# Designing a helical minibinder for a DUF2004 domain protein

The target is a bacterial DUF2004 domain-containing protein; the sequence shown may be one domain of it.

Target sequence: MKKMEHQYFGQLNLAITDDVEVIWEKEIQGIDTCLWLAKNVEPSTGILDLYAQFLENIDEKIKEARKELIAYLKDDSYYIDFHIEECELEDLPSDITEFVSKMTVTNVSLWIDSEKPHITMDFMIAPDESDEILCVKFGEDAKIIAIDWES

The binder is a 73-residue helical minibinder.

Starting binder sequence: MDAETRAKLPQLLRRFYRFVKKRKKKGLSSDSVDEVIKEFLRKEERYRKYFERNGLGEEIVNQFRSIFYFVRQ

The predicted pose of the binder on its target:
Amino acid sequence: MKKMEHQYFGQLNLAITDDVEVIWEKEIQGIDTCLWLAKNVEPSTGILDLYAQFLENIDEKIKEARKELIAYLKDDSYYIDFHIEECELEDLPSDITEFVSKMTVTNVSLWIDSEKPHITMDFMIAPDESDEILCVKFGEDAKIIAIDWES
Amino acid sequence: MDAETRAKLPQLLRRFYRFVKKRKKKGLSSDSVDEVIKEFLRKEERYRKYFERNGLGEEIVNQFRSIFYFVRQ
Repeated sequence: MKKMEHQYFGQLNLAITDDVEVIWEKEIQGIDTCLWLAKNVEPSTGILDLYAQFLENIDEKIKEARKELIAYLKDDSYYIDFHIEECELEDLPSDITEFVSKMTVTNVSLWIDSEKPHITMDFMIAPDESDEILCVKFGEDAKIIAIDWES
Repeated sequence: MDAETRAKLPQLLRRFYRFVKKRKKKGLSSDSVDEVIKEFLRKEERYRKYFERNGLGEEIVNQFRSIFYFVRQ
């Protein structure tokens, strides 16, 4: 078992398994936040510094994500239409900006992979009634690169 | 593990993590890991077909166990 120390993340236990692991978790502003490590990958200080900076700026990153979600839903509103019309959920706004403002961030995941470190931010409109996620994905430069409806 | 399942694995792991976190808030101390996994798969039937292949289900189940024990501690 390897151990690593980082100023922001503290002590990380790098247990070697055949599979992906959660090696750190914290609730930040009510959001479950996880650090994931791929098999046989040793995290660099540089990637950990980048992820720590992302988390220290989490409010700004969420604002950026909501702005991109508004654009996504203007182009394709089916996530809204699905929840209002097919799921018949009550009290959901049909206005896109209001809809996005009511979406909950349920998870932020920071992925340490041998090839492509990346960050996922999961948005859900009704987490107690629907398991449908709009996932905002940030690339290795901490810029938004994709929004995917993960159904 | 085939490419389709590998592409969906990060989503599946985040969903299982969320499921375990919600159960922990209700008290996790009496649950066996295998019972929690079984309940998740029952409720998330959309994913069951992706990992009921040879070795594929076993690999994913081990990742679920790792998540469970990490959250429980």

The site is mostly strands, with some loops. Hydrophobic side chains (V20, V22, W24, W36, W111, I133) lie among many acidic ones (D18, D19, E21, E25, D32, D113, E115, D122, D131, E150). The starting binder met it mainly with helix 1 and helix 4. L13 and I67 leaned on W36, F70 covered V22 to E25, and R14 reached D122 and E150.

Structures and verdicts alike are a prediction model's view of the interface, not laboratory results. Each round tested one or more edits on the template, the best design so far.

## Round 1: Q11F + K21E + V71M

Two edits fell in helix 1, where the binder's Q11 lay against the target's E150 and K21 formed salt bridges with E25 and D32. The third was in helix 4, where V71 only grazed E25.

The trio was predicted to diminish binding sharply, so the template stayed as it was. F11 rested on E150 and S151, M71 still grazed E25, and E21 now sat beside D32. Acid facing acid probably hurt, though the edits were not tested apart.

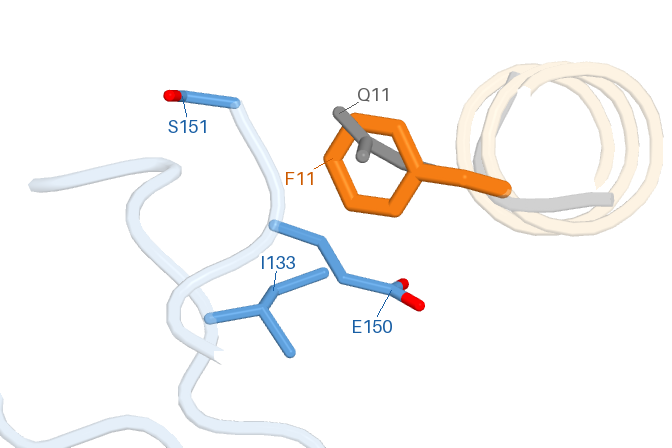
Q11F near I133, E150 and S151 of the target, with the old side chain gray, the new one orange and the target's residues blue. Only one of the repeated predictions is pictured each time, with dashes for its possible hydrogen bonds; the description keeps to bonds found in a majority of the models.

## Round 2: Q11E + Q63N

Q11 again lay against the target's E150. Q63, in helix 4, touched D19.

This pair was computed to be neither favorable nor unfavorable, and the template was kept. E11 stayed beside E150 despite the matching charge, while N63 hydrogen-bonded to the backbone of V20. Any cost of one edit could have been hidden by the other.

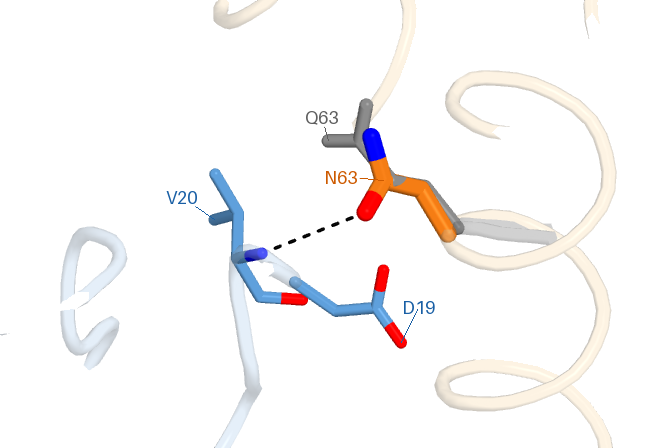
Q63N beside the target's D19 and V20.

## Round 3: R46D + E59D + S66A

R46, in helix 3, made salt bridges with the target's D131 and E132 and touched S151. In helix 4, E59 skimmed D19 and S66 skimmed E21.

The triple edit was expected to be a weaker binder, and it was dropped. D46 and D59 reached nothing on the target, while A66 settled against E21. Losing the positive charge at 46 is a likely cause, but the other two edits cannot be ruled out.

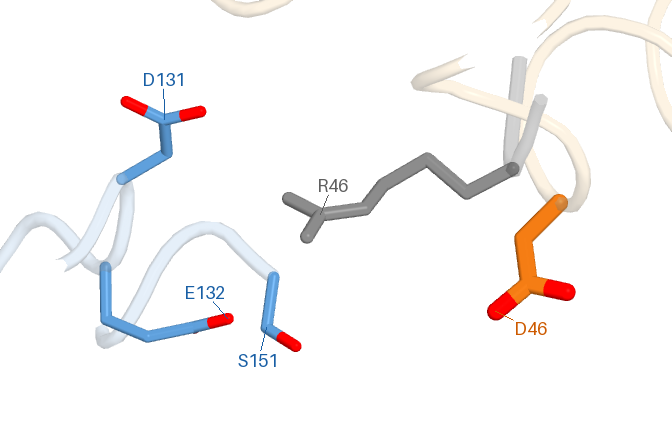
R46D facing D131, E132 and S151 of the target.

## Round 4: P10K

P10, in helix 1, lay against the target's W111, with acidic D113 and E115 nearby. This edit was made alone.

It was predicted to bind more tightly, and K10 joined the template. The lysine kept the contact with W111 and added salt bridges to D113 and E115 and a hydrogen bond to H118. A long, positively charged side chain plausibly suits a tryptophan bordered by acids.

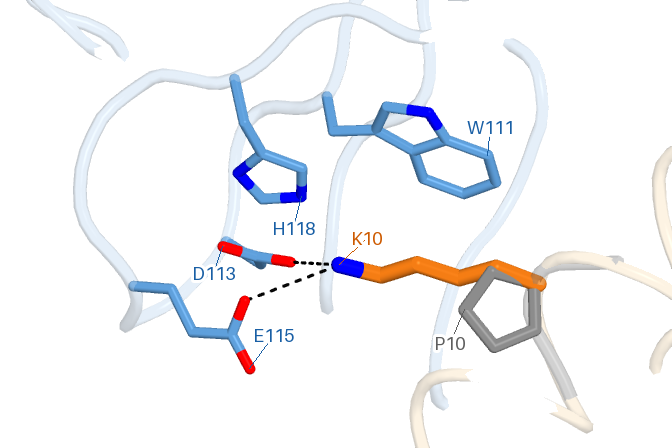
P10K among the target's W111, D113, E115 and H118.

## Round 5: R6Y + E59R + S66K

R6, in helix 1, held a salt bridge with the target's E115. In helix 4, E59 skimmed D19, and S66 hydrogen-bonded to D18 and touched E21.

The trio outperformed the template in silico, and all three edits were carried forward. Y6 hydrogen-bonded to D113 and touched V20; R59 formed a salt bridge with D19; K66 formed them with D18 and E21 and hydrogen-bonded to T17. Added positive charge facing acids in helix 4 probably helped, but no single edit can claim the gain.

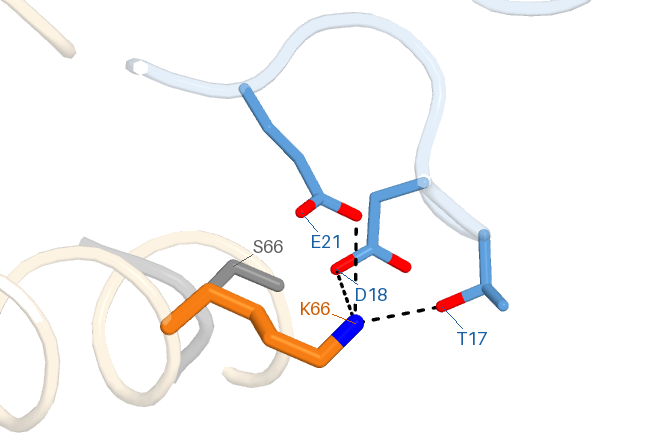
S66K near T17, D18 and E21 of the target.

## Round 6: R53E

R53, in helix 3, touched nothing on the target. The edit reversed its charge.

Predicted binding did not move, and R53 stayed. E53 made no contact either, which fits a position too far from the interface to matter much.

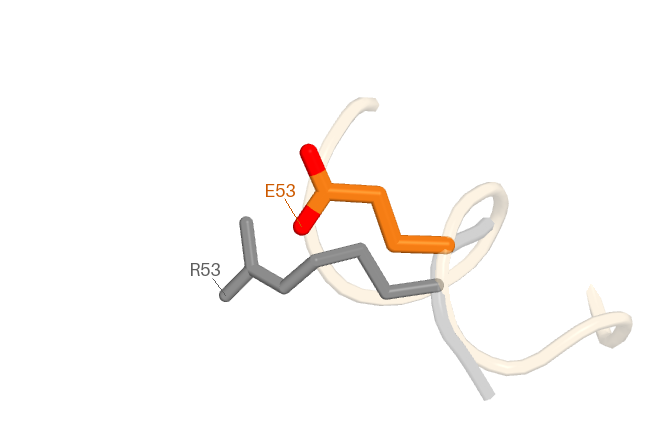
R53E, with no target residue close enough to be drawn.

## Round 7: K10L + E44Y + Q63N

K10 held W111, D113, E115 and H118 of the target. E44, in a loop, sat near D131 with the same charge, and Q63 touched D18 and hydrogen-bonded to D19.

In silico, the triple edit performed on a par with the template, which was kept. L10 touched V20 and W111 but lost its polar partners; Y44 hydrogen-bonded to D131; N63 made a hydrogen bond to D18 through its own backbone. Gains at one position may have paid for losses at another.

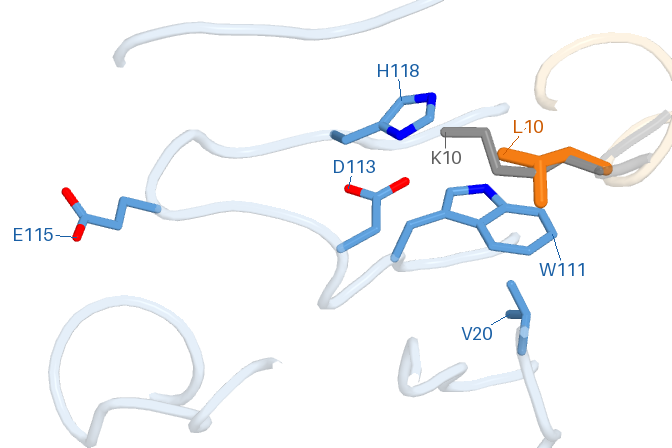
K10L near V20, W111, D113, E115 and H118 of the target.

## Round 8: K25H

K25, toward the end of helix 1, formed a salt bridge with the target's D32.

The swap was computed to make no real difference, and K25 remained. H25 made no lasting contact, so the model seems to have set little store by that salt bridge.

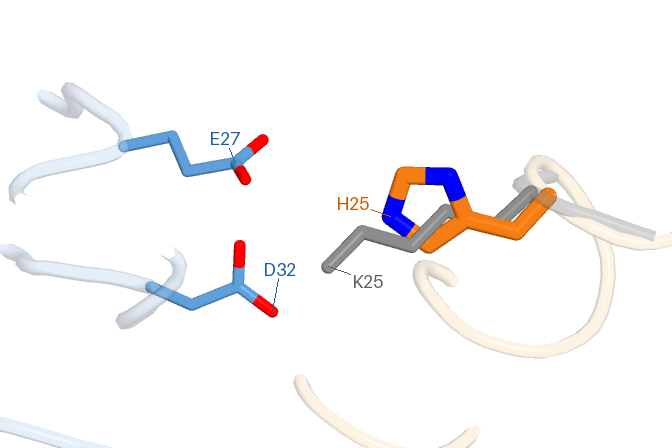
K25H near the target's E27 and D32.

## Round 9: Y17M + F70V

Y17, in helix 1, hydrogen-bonded to the target's E25 and touched D32 and C34. F70, in helix 4, covered V22, I23, W24 and E25.

The pair was expected to bind about as well as the template, which did not change. M17 lay on C34 and W36, but V70 only brushed V22 and E25. The contacts do not explain why so much lost aromatic surface cost nothing.

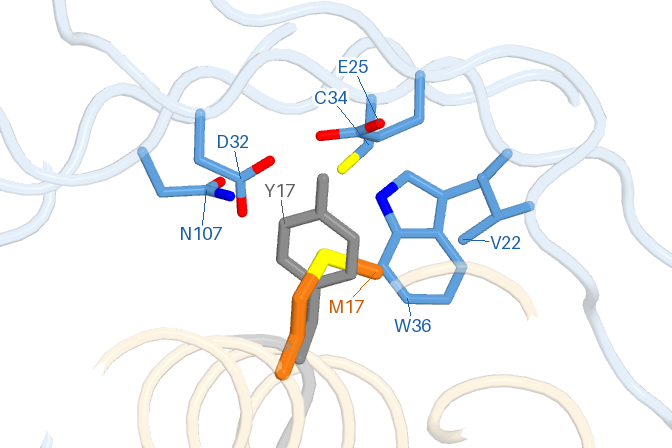
Y17M among V22, E25, D32, C34, W36 and N107 of the target.

## Round 10: R15K

R15, in helix 1, hydrogen-bonded to the backbone of the target's D131 and E150 and lay on I133.

Predicted binding held level, and R15 was kept. K15 retained only the bond to D131's backbone. Both side chains are long and positively charged, which may be why the exchange was tolerated.

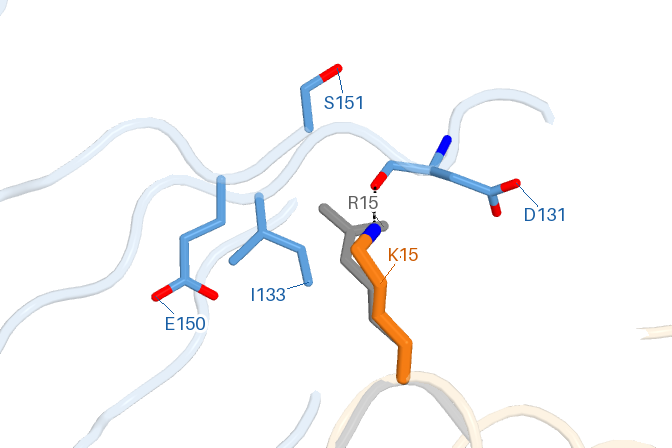
R15K near D131, I133, E150 and S151 of the target.

## Round 11: Q63N + Y69A

Q63 touched the target's D18 and hydrogen-bonded to D19. Y69, also in helix 4, had no contact with the target.

The pair was predicted to boost binding, and both edits entered the template. N63 kept its hold on D18 and D19 and added a hydrogen bond from its own backbone to D18; A69 touched nothing. Elsewhere, L9 met D19, while K66 lost its salt bridges. Q63N had brought no gain in earlier company, so the source of this one is unclear.

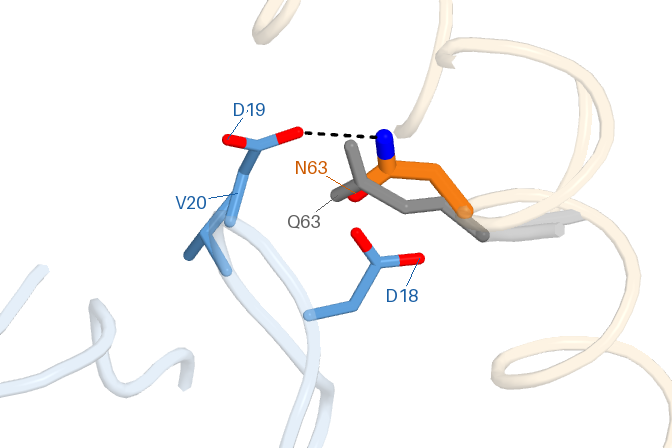
Q63N beside D18, D19 and V20 of the target.

## Round 12: Q11E

Q11 still lay against the target's E150. This time its edit was tested alone.

E11 was computed to be no better and no worse, and Q11 stayed. The glutamate remained against E150, with like charges close together. That should be mildly unfavorable, yet the prediction showed no penalty.

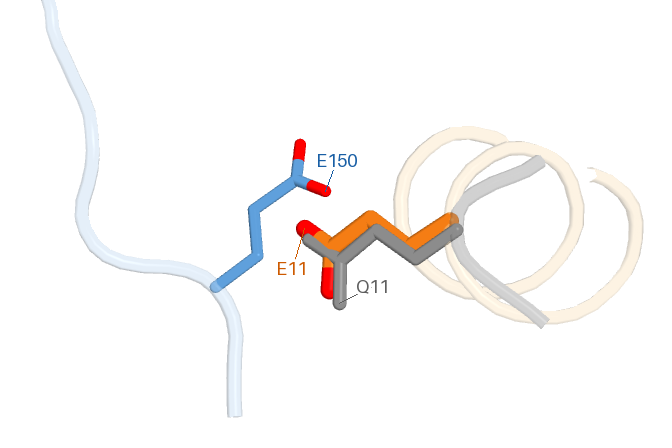
Q11E facing the target's E150.

## Round 13: K10L + Q11E + R15H

All three edits were in helix 1. K10 held W111, D113, E115 and H118 of the target, Q11 touched E150, and R15 bonded to the backbone of D131 and E150.

The combination underperformed the template in silico and was set aside. L10 kept W111 and gained V20 but lost its polar partners; E11 stayed on E150; H15 hydrogen-bonded to E150 and touched I133 but let go of D131. Since Q11E alone had been neutral, the loss probably came from the other two edits or from the combination.

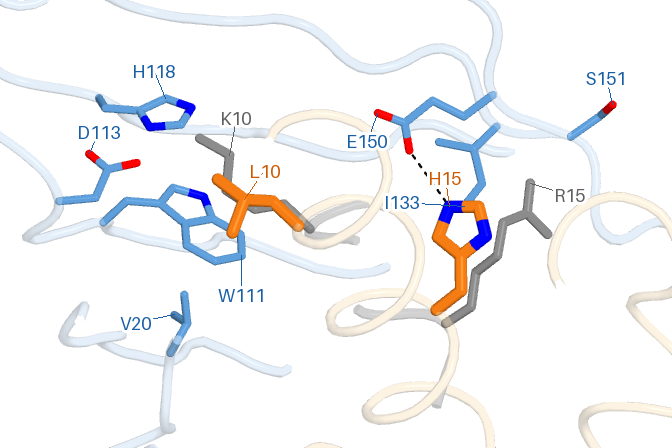
K10L and R15H near V20, W111, D113, H118, I133, E150 and S151 of the target.

## Round 14: R23A + I37V

R23, in helix 1, and I37, in helix 2, both lay clear of the target.

The result was expected to be an equal binder, and neither edit was kept. A23 and V37 made no contacts. The model also dropped salt bridges from K22 to D128 and from K25 to D32, with no visible cost.

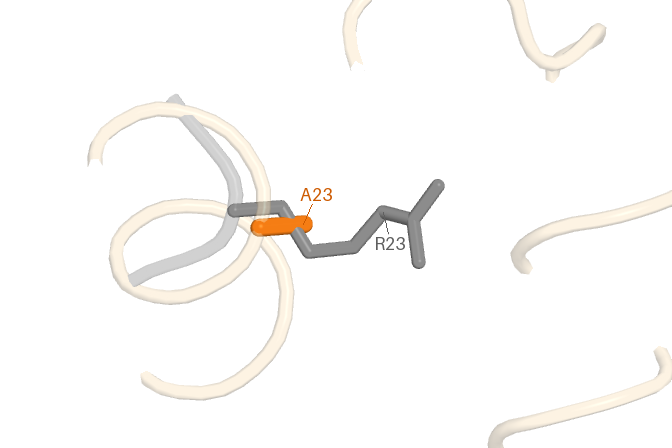
R23A, with no target residue close enough to be drawn.

## Round 15: K25R

K25 formed its salt bridge with the target's D32. Arginine keeps the positive charge.

The two versions were predicted to bind equally well, so K25 stayed. R25 made the same salt bridge, as its matching charge would suggest.

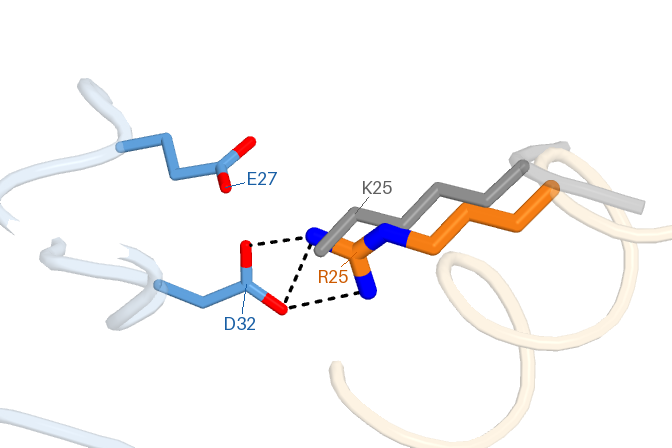
K25R near the target's E27 and D32.

## Round 16: Q11E + R53E

Q11 touched the target's E150, and R53 touched nothing. Both edits added negative charge.

Once more the prediction was unchanged, and so was the template. E11 sat against E150 and E53 remained out of reach, consistent with how each had behaved alone.

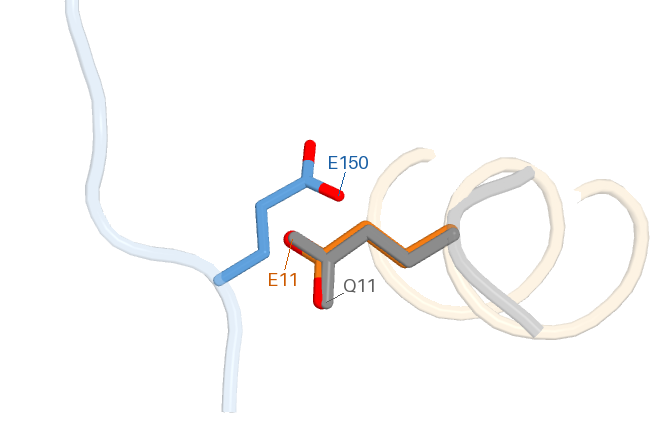
Q11E beside the target's E150.

## The best design

The best design was the template from round 11, carrying R6Y + P10K + E59R + Q63N + S66K + Y69A. It is predicted to bind far more tightly than the start.

Final binder sequence: MDAETYAKLKQLLRRFYRFVKKRKKKGLSSDSVDEVIKEFLRKEERYRKYFERNGLGERIVNNFRKIFAFVRQ

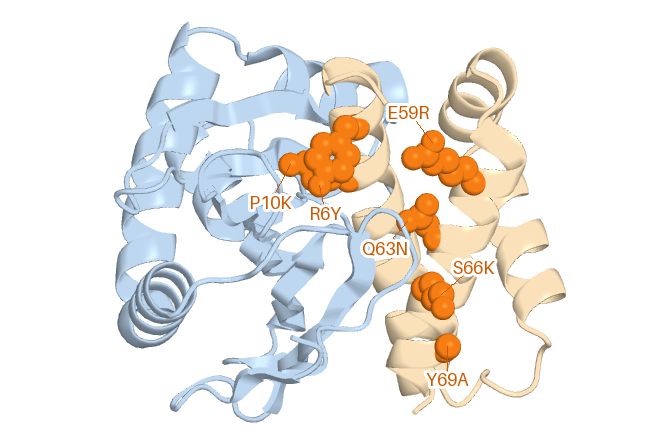
The whole final complex, with the target pale blue, the binder pale orange and the side chains that differ from the start as orange spheres.

## What this target wants from a binder

The predictions favor a helix 1 that brings positive charge to the target's acids while keeping contact with its tryptophans. The clearest lesson is at position 10, where lysine alone improved on proline by joining W111 to D113, E115 and H118. Leucine there gave mixed results, always in company.

In helix 4, the predictions favor R59 and K66 facing D18, D19 and E21, with Y6 in helix 1 near D113, though these three were tested only together. N63 suits D18 and D19, but its gain came only alongside Y69A.

Long, positive side chains look sensible at 15, 21 and 46. Lysine replaced R15 without loss, while H15, E21 and D46 each appeared in a weaker combination. Position 25 accepted lysine, arginine or histidine. L13 and I67 supply contact with W36 and were never varied; Y17 and F70 proved more replaceable than their contacts suggest.

What to avoid, with some doubt, is acid where a basic residue meets the target's acids. It is not a universal rule, since Q11E was tolerated beside E150. Edits at 23, 37 and 53, away from the target, changed little.